The target is the BH1408 protein from Halalkalibacterium halodurans.

Target sequence: MIIREATVQDYEEVARLHTQVHEAHVKERGDIFRSNEPTLNPSFFQAAVQGEKSTVLVFVDEREKIGAYSVIHLVQTPLLPTMQQRKTVYISDLCVDETRRGGGIGRLIFEAIISYGKAHQVDAIELDVYDFNDRAKAFYHSLGMRCQKQTMELPL

Starting nanobody, numbered sequentially rather than by an antibody scheme: QVQLVESGGGLVQAGASLRLSCAASGSVTDAKWMQYGWYRQAPGKQRELVAAIFVGDDSTNYADSVKGRFTISRDRAKNMVYLQMNSLKPEDTAVYYCNFIYVKGGQSGDSWGQGTQVTVSS

A model of the two together, with the target as the first chain:
Amino acid sequence: MIIREATVQDYEEVARLHTQVHEAHVKERGDIFRSNEPTLNPSFFQAAVQGEKSTVLVFVDEREKIGAYSVIHLVQTPLLPTMQQRKTVYISDLCVDETRRGGGIGRLIFEAIISYGKAHQVDAIELDVYDFNDRAKAFYHSLGMRCQKQTMELPL
Amino acid sequence: QVQLVESGGGLVQAGASLRLSCAASGSVTDAKWMQYGWYRQAPGKQRELVAAIFVGDDSTNYADSVKGRFTISRDRAKNMVYLQMNSLKPEDTAVYYCNFIYVKGGQSGDSWGQGTQVTVSS
């Protein structure tokens, strides 16, 4: 079992995992999200794999099957007179195959992301999670993350 | 949404230069990460990245086959993306596509232009 960087050839296995998570979002907030084929944009995946400011990490089991992946980006905040400049790792995706959850795979990938962030001397790791997603919120909290800000909604 | 229109393709001799332009219109608000890029597709081959420029800091990334010969740049005021192609070779013959990619709230999206043909004769 290893964590490695993805190649463009990993798209189909990664896209399968993305669809699992995306469809869960469609189920909970069909007013925001809709189904699509593919759910993971292929050109985005290629850019993330090949870019200098992005990395795609995959967890590969002993059968050489991908059981989890993450897409991460190095982000520099814009220079604003009222804000400190920060370097962060932004996690745009972190997906574990639904049949493999509870085995610590998500924590293993997150530890690799921490190592990446330290190697790039970032100030923090950031992500967005929709409020309905209690499992993801509990997972990130167990890793030491805490809420930075909230987006508030008033349905009309 | 961002719409993209390319121009500047044509037929040239090996060793010549061309400048491709991409006019971008529209916007994506509150994106965490944005990139403009040039991709190319030769007959019988898969589309490949040529050059990318990141919106936040204008840092760039190039395919090995074009490094030192091609330069991607932006005019932020005019919302234009350029690809300066120098020392062109017959293997640079392809349809060149302008592309925009973004990440917002854990979701990704992209836009593509229609493409512009570049043909380099020996």

Every structure and effect described here rests on a computed prediction of the interface, not on a measurement.

## Design 1: V103A

The binder's V103, in CDR3, rests against target F44. Trimming it to alanine is predicted to stabilize the complex, and this design becomes the parent sequence. A103 still reaches F44, and hydrogen bonds appear from binder W33 to target S54, and from the backbones of binder G105 and G106 to target Y90 and H18, respectively. A smaller side chain probably lets the loop settle closer.

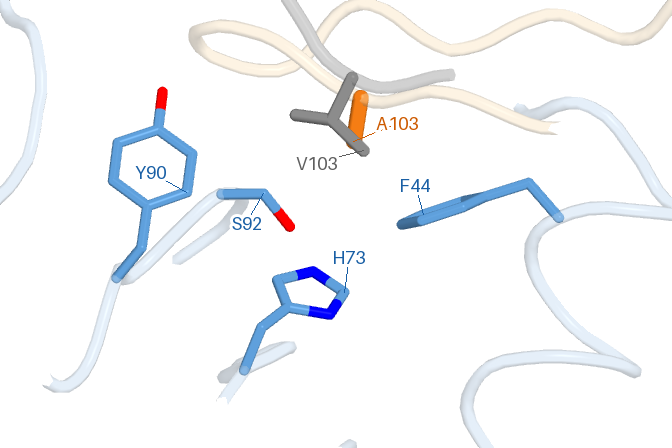
V103A beside target F44, H73 and Y90, with the old side chain gray, the new one orange and target residues blue. Only one of the repeated predictions is pictured each time, with dashes for its possible hydrogen bonds; the text goes by what most predictions agree on, which may be fewer bonds.

## Design 2: G106M

Binder G106 has only its backbone to offer, which hydrogen-bonds to target H18 and the backbone of S92. Methionine here is predicted to stabilize the complex and is carried forward. Both bonds survive, and the side chain lies against target H18, V21, D93 and C95, apparently filling space that glycine leaves empty.

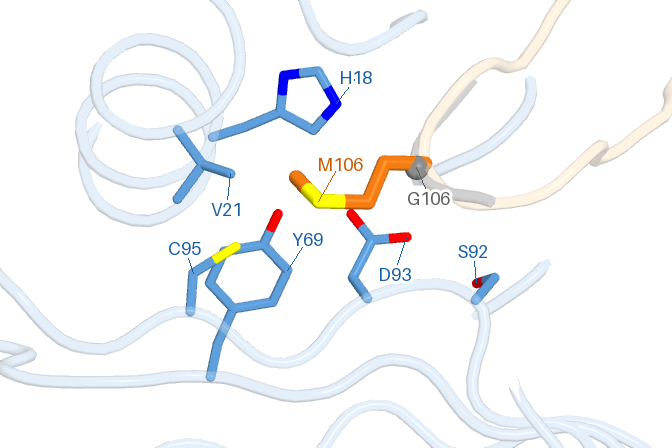
G106M among target H18, V21, S92, D93 and C95.

## Design 3: S59G and A103I

Binder S59, in CDR2, grazes target K53, while A103 contacts target F44. Together the changes are predicted to destabilize the complex severely, so neither is kept. The binder cannot be placed reliably, leaving no new contacts to inspect. Crowding by isoleucine would fit the earlier preference for alanine over valine, but S59G may also contribute.

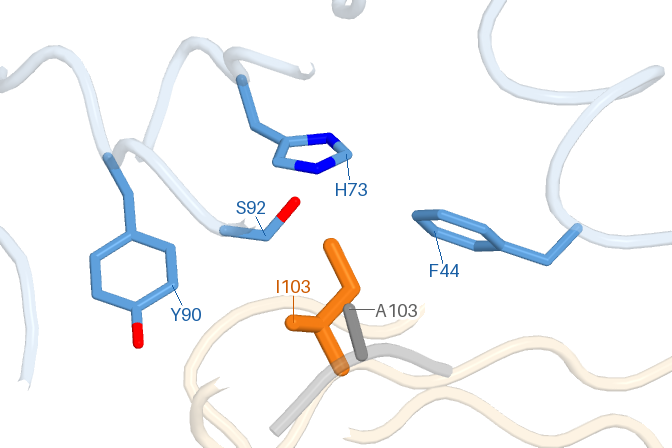
A103I with target F44, H73, Y90 and S92.

## Design 4: W33H

In CDR1, binder W33 lies against target F44 and H73 and hydrogen-bonds to S54 and H73. Histidine is predicted to destabilize the complex greatly, and the parent sequence stands. The smaller ring keeps its interactions with H73 but loses F44 and S54, suggesting that it takes tryptophan's breadth to span this patch.

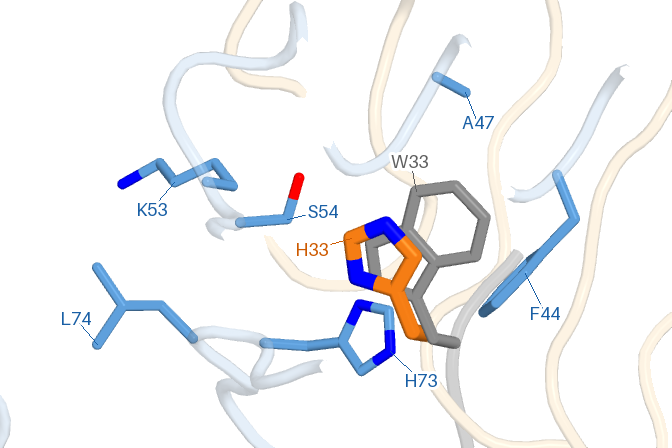
W33H near target F44, S54 and H73.

## Design 5: S59L and A103L

Leucine replaces both binder S59, at the fringe of target K53, and binder A103, against target F44. The pair is predicted to destabilize the complex strongly and is dropped.

Many contacts actually form. L59 meets K53, L103 touches target F44, H73, Y90 and S92, and binder N61 bonds to the backbone of target Q50. However, binder W33 loses its bond to target S54, and binder M106 gives up both its packing and its bond with target H18 while picking up H25. Bulk at 103 may push the loop out of position, although the two changes are not tested separately.

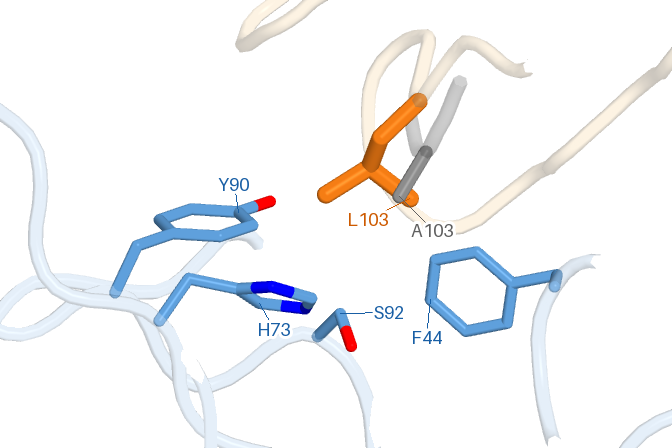
A103L with target F44, H73, Y90 and S92.

## Design 6: N61Y

Binder N61, in CDR2, only skims target Q50, G51 and E52. A tyrosine is predicted to destabilize the complex, so asparagine stays. Y61 retains just a glancing contact with Q50. The ring seems to find nowhere to nestle, though such faint contacts explain little.

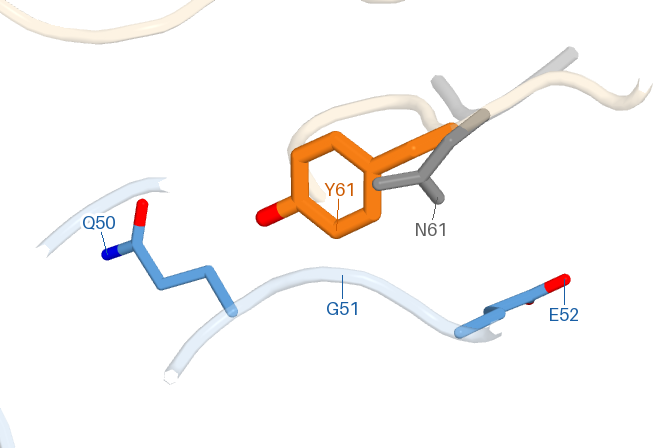
N61Y beside target Q50, G51 and E52.

## Design 7: S108I

The small S108 in the binder's CDR3 sits against target F44. Changing it to isoleucine is predicted to destabilize the complex sharply, and the change is discarded. No dependable bound arrangement emerges. A hydrophobic residue might seem a natural partner for phenylalanine, but there may be no room for its branched side chain.

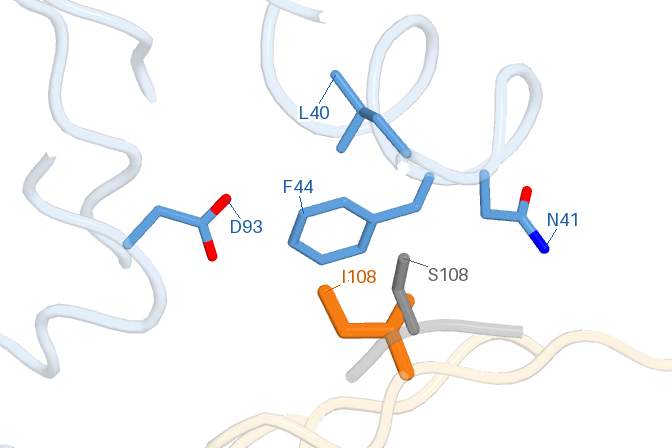
S108I near target L40, N41, F44 and D93.

## Design 8: F54Y and M106L

Binder F54, in CDR2, brushes target K53, and binder M106 lies against target H18, V21, D93 and C95. These changes are predicted to leave stability about the same, and the parent sequence is retained.

Y54 packs against K53 and hydrogen-bonds to the backbone of target E52. L106 keeps most of methionine's contacts but loses C95 and the backbone bond to target S92, while binder W33 loses its bond to target H73. Gains and losses may cancel, or each may matter little.

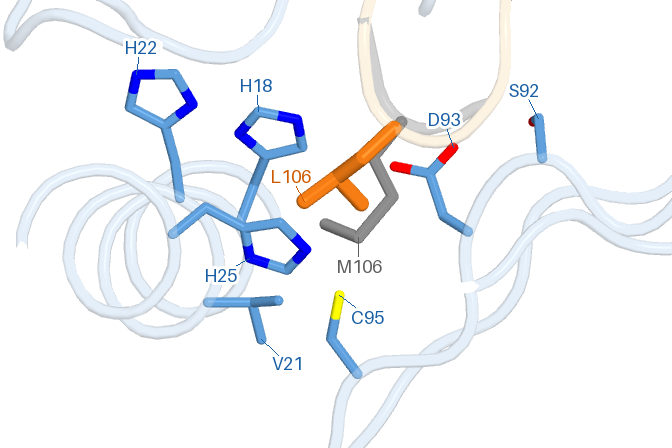
M106L among target H18, V21, S92, D93 and C95.

## Design 9: F54Y and G105M

The change at binder F54, which lightly touches target K53, now accompanies one at binder G105, whose backbone bonds to target Y90. This combination is predicted to stabilize the complex, and both changes enter the parent sequence.

M105 preserves the Y90 bond and adds packing against target D128 and Y130. Y54 again engages target E52 and K53, and binder W33 again loses its bond to target H73. The extra surface covered by methionine plausibly helps, but the gain belongs to the pair.

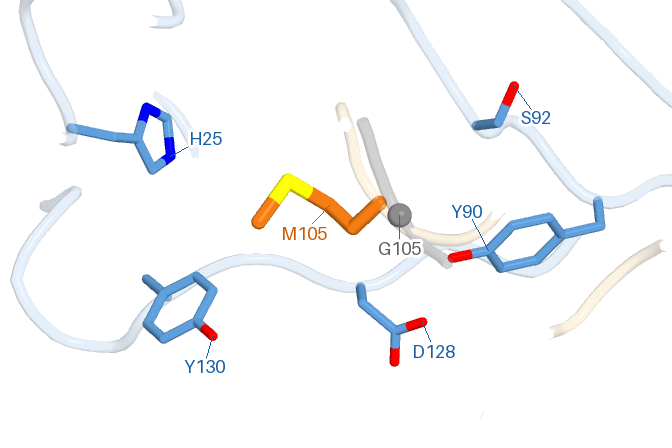
G105M with target Y90, D128 and Y130.

## Design 10: K104R

Binder K104 makes only passing contact with target Y90 and S92. Arginine is predicted neither to stabilize nor to destabilize the complex appreciably, so lysine remains. R104 touches the same residues just as lightly, which may be why either positive side chain serves.

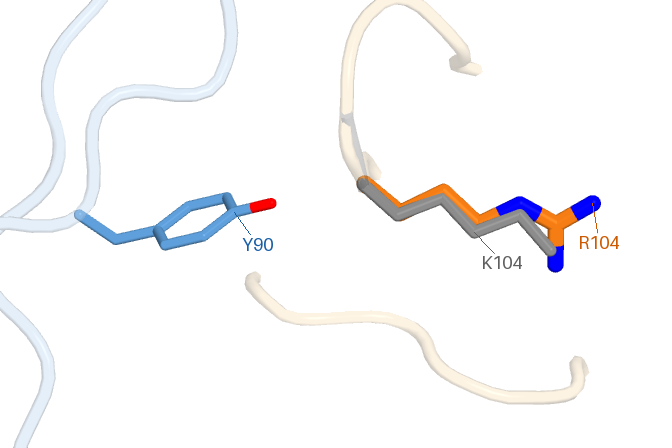
K104R beside target Y90.

## Design 11: Y54D and S108Y

Binder Y54 bonds to the backbone of target E52 and leans on K53, while binder S108 adjoins target F44. The double change is predicted to destabilize the complex heavily and is set aside.

D54 still touches K53 but loses the E52 bond. Y108 contacts target L40 and F44 and bonds to D93, yet binder I101 comes away from target S43. As with isoleucine, a larger residue at 108 may disturb CDR3, though the aspartate could share the blame.

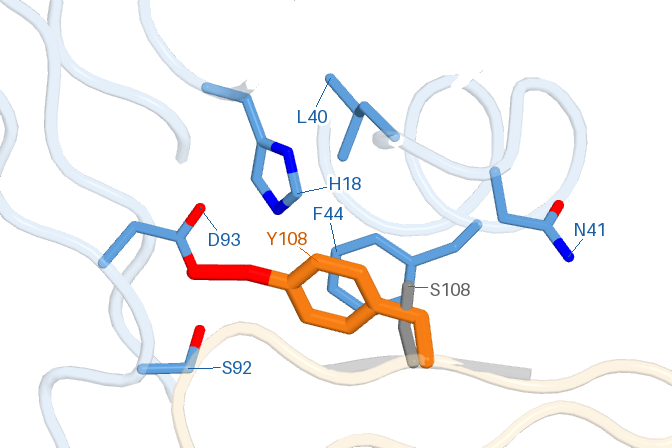
S108Y near target L40, F44 and D93.

## Design 12: D110E

Binder D110, late in CDR3, hydrogen-bonds to target N41 and S43 and packs against the latter. Lengthening it to glutamate is predicted to destabilize the complex, so aspartate is kept. E110 holds only the S43 bond. Binder I101 also loses target S43 and F44, and binder Q107 loses target F33. Since the charge is unchanged, reach is probably what matters.

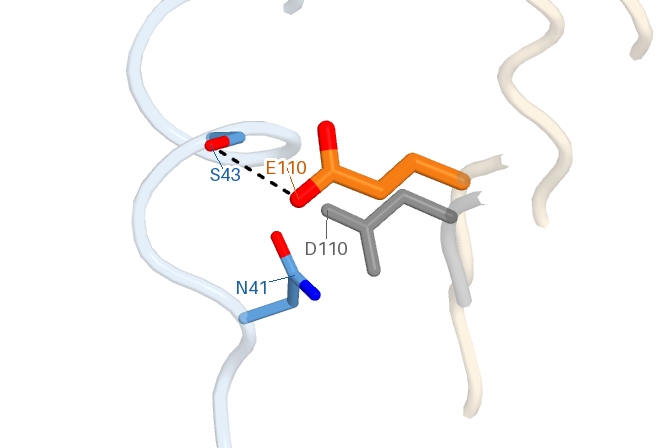
D110E with target N41 and S43.

## Design 13: Y54V

Valine replaces binder Y54, the partner of target K53 and the E52 backbone. Predicted stability is essentially unchanged, and tyrosine stays in the parent sequence. V54 loses the hydrogen bond but still packs against K53, as binder S59 now does too. The E52 bond therefore looks dispensable, or at least replaceable.

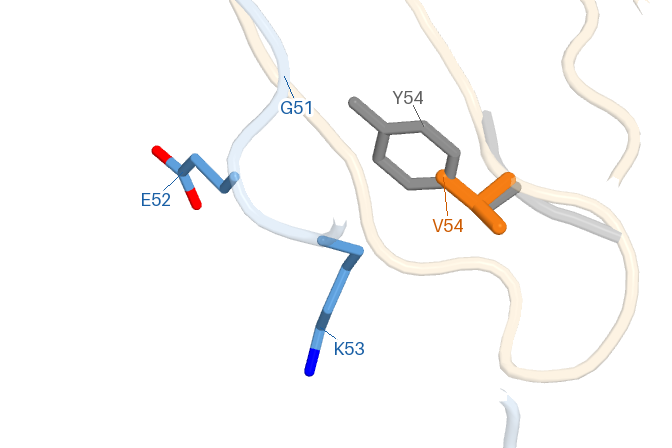
Y54V beside target G51, E52 and K53.

## Design 14: K32L

Binder K32, in CDR1, rests on target Y90, close to the like charge of target K149. Leucine is predicted to destabilize the complex and is not adopted. L32 keeps the Y90 contact and removes the apparent repulsion, so the contacts do not account for this result.

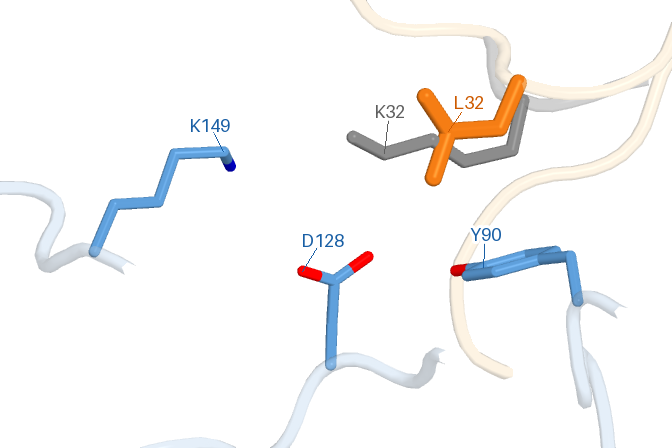
K32L near target Y90, D128 and K149.

## Design 15: Q35W and S59G

Binder Q35, in CDR1, scarcely reaches target A47, and binder S59 is similarly marginal at target K53. Changing both is predicted to stabilize the complex, giving a new parent sequence.

W35 lies against target A47 and G51, G59 remains peripheral, and binder Y54 gains a bond to the backbone of K53. Alanine and glycine leave an open surface that could suit a broad, flat ring, while G59 may let CDR2 adjust. Neither change is tested alone.

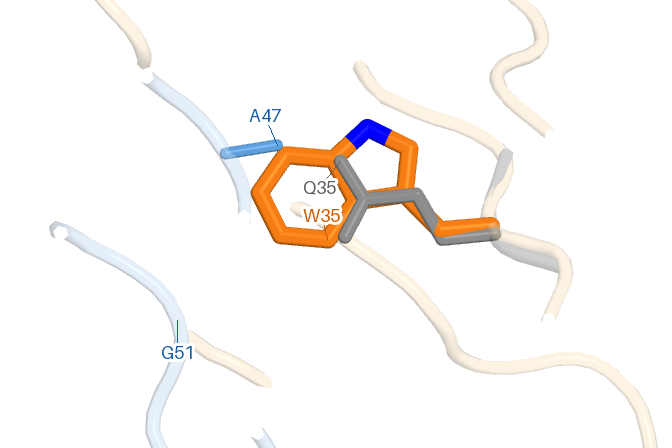
Q35W with target A47 and G51.

## Design 16: Y54D and S108D

Binder Y54 now bonds to the backbones of target E52 and K53 and packs against K53, while binder S108 still meets target F44. Aspartate at both positions is predicted to destabilize the complex drastically, leaving the parent sequence in place. The modelled placement is too uncertain for contacts to be read. Burying a charge beside F44 could be costly, but Y54D may contribute as well.

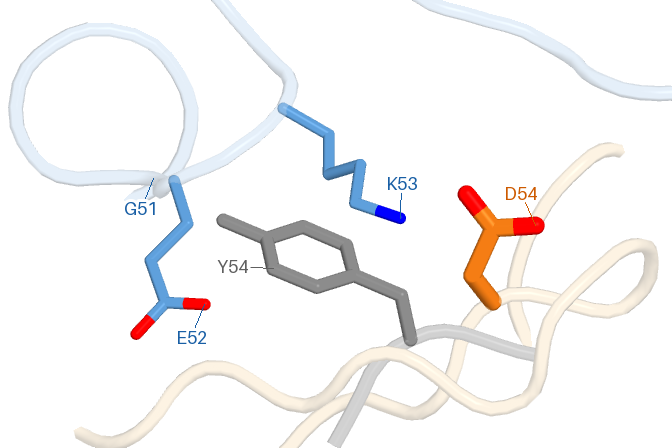
Y54D beside target G51, E52 and K53.

## The resulting binder

The best sequence is design 15, which carries Q35W, F54Y, S59G, V103A, G105M and G106M: QVQLVESGGGLVQAGASLRLSCAASGSVTDAKWMWYGWYRQAPGKQRELVAAIYVGDDGTNYADSVKGRFTISRDRAKNMVYLQMNSLKPEDTAVYYCNFIYAKMMQSGDSWGQGTQVTVSS

Its interface is modelled with confidence, and together these changes are predicted to stabilize the complex greatly relative to the start.

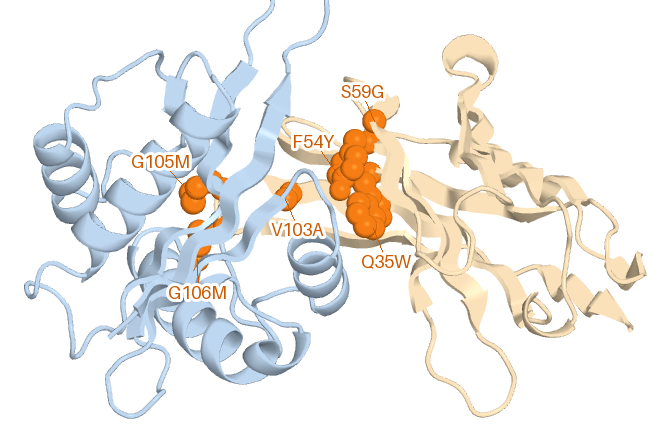
The whole final complex, with the target pale blue, the binder pale orange and side chains that differ from the start as orange spheres.

The predictions favor a binder that surrounds target F44 with a large aromatic side chain at 33 and small ones at 103 and 108, alongside I101. They also favor a CDR3 whose backbone bonds to target H18, Y90 and S92, with a long, flexible hydrophobic side chain at 106 and a short aspartate at 110 facing target N41 and S43. Binder M105 and W35 extend the packing, although each is supported only as part of a pair. Binder K32 and N61 are worth retaining, whereas position 54 accepts tyrosine or valine, and 104 lysine or arginine.

The predictions argue against shrinking binder W33, lengthening D110 or putting isoleucine at 108. On the less direct evidence of paired changes, they also disfavor leucine or isoleucine at 103, tyrosine or aspartate at 108, and aspartate at 54. Added bulk appears to pay where it covers unused target surface without disturbing the fit of CDR3.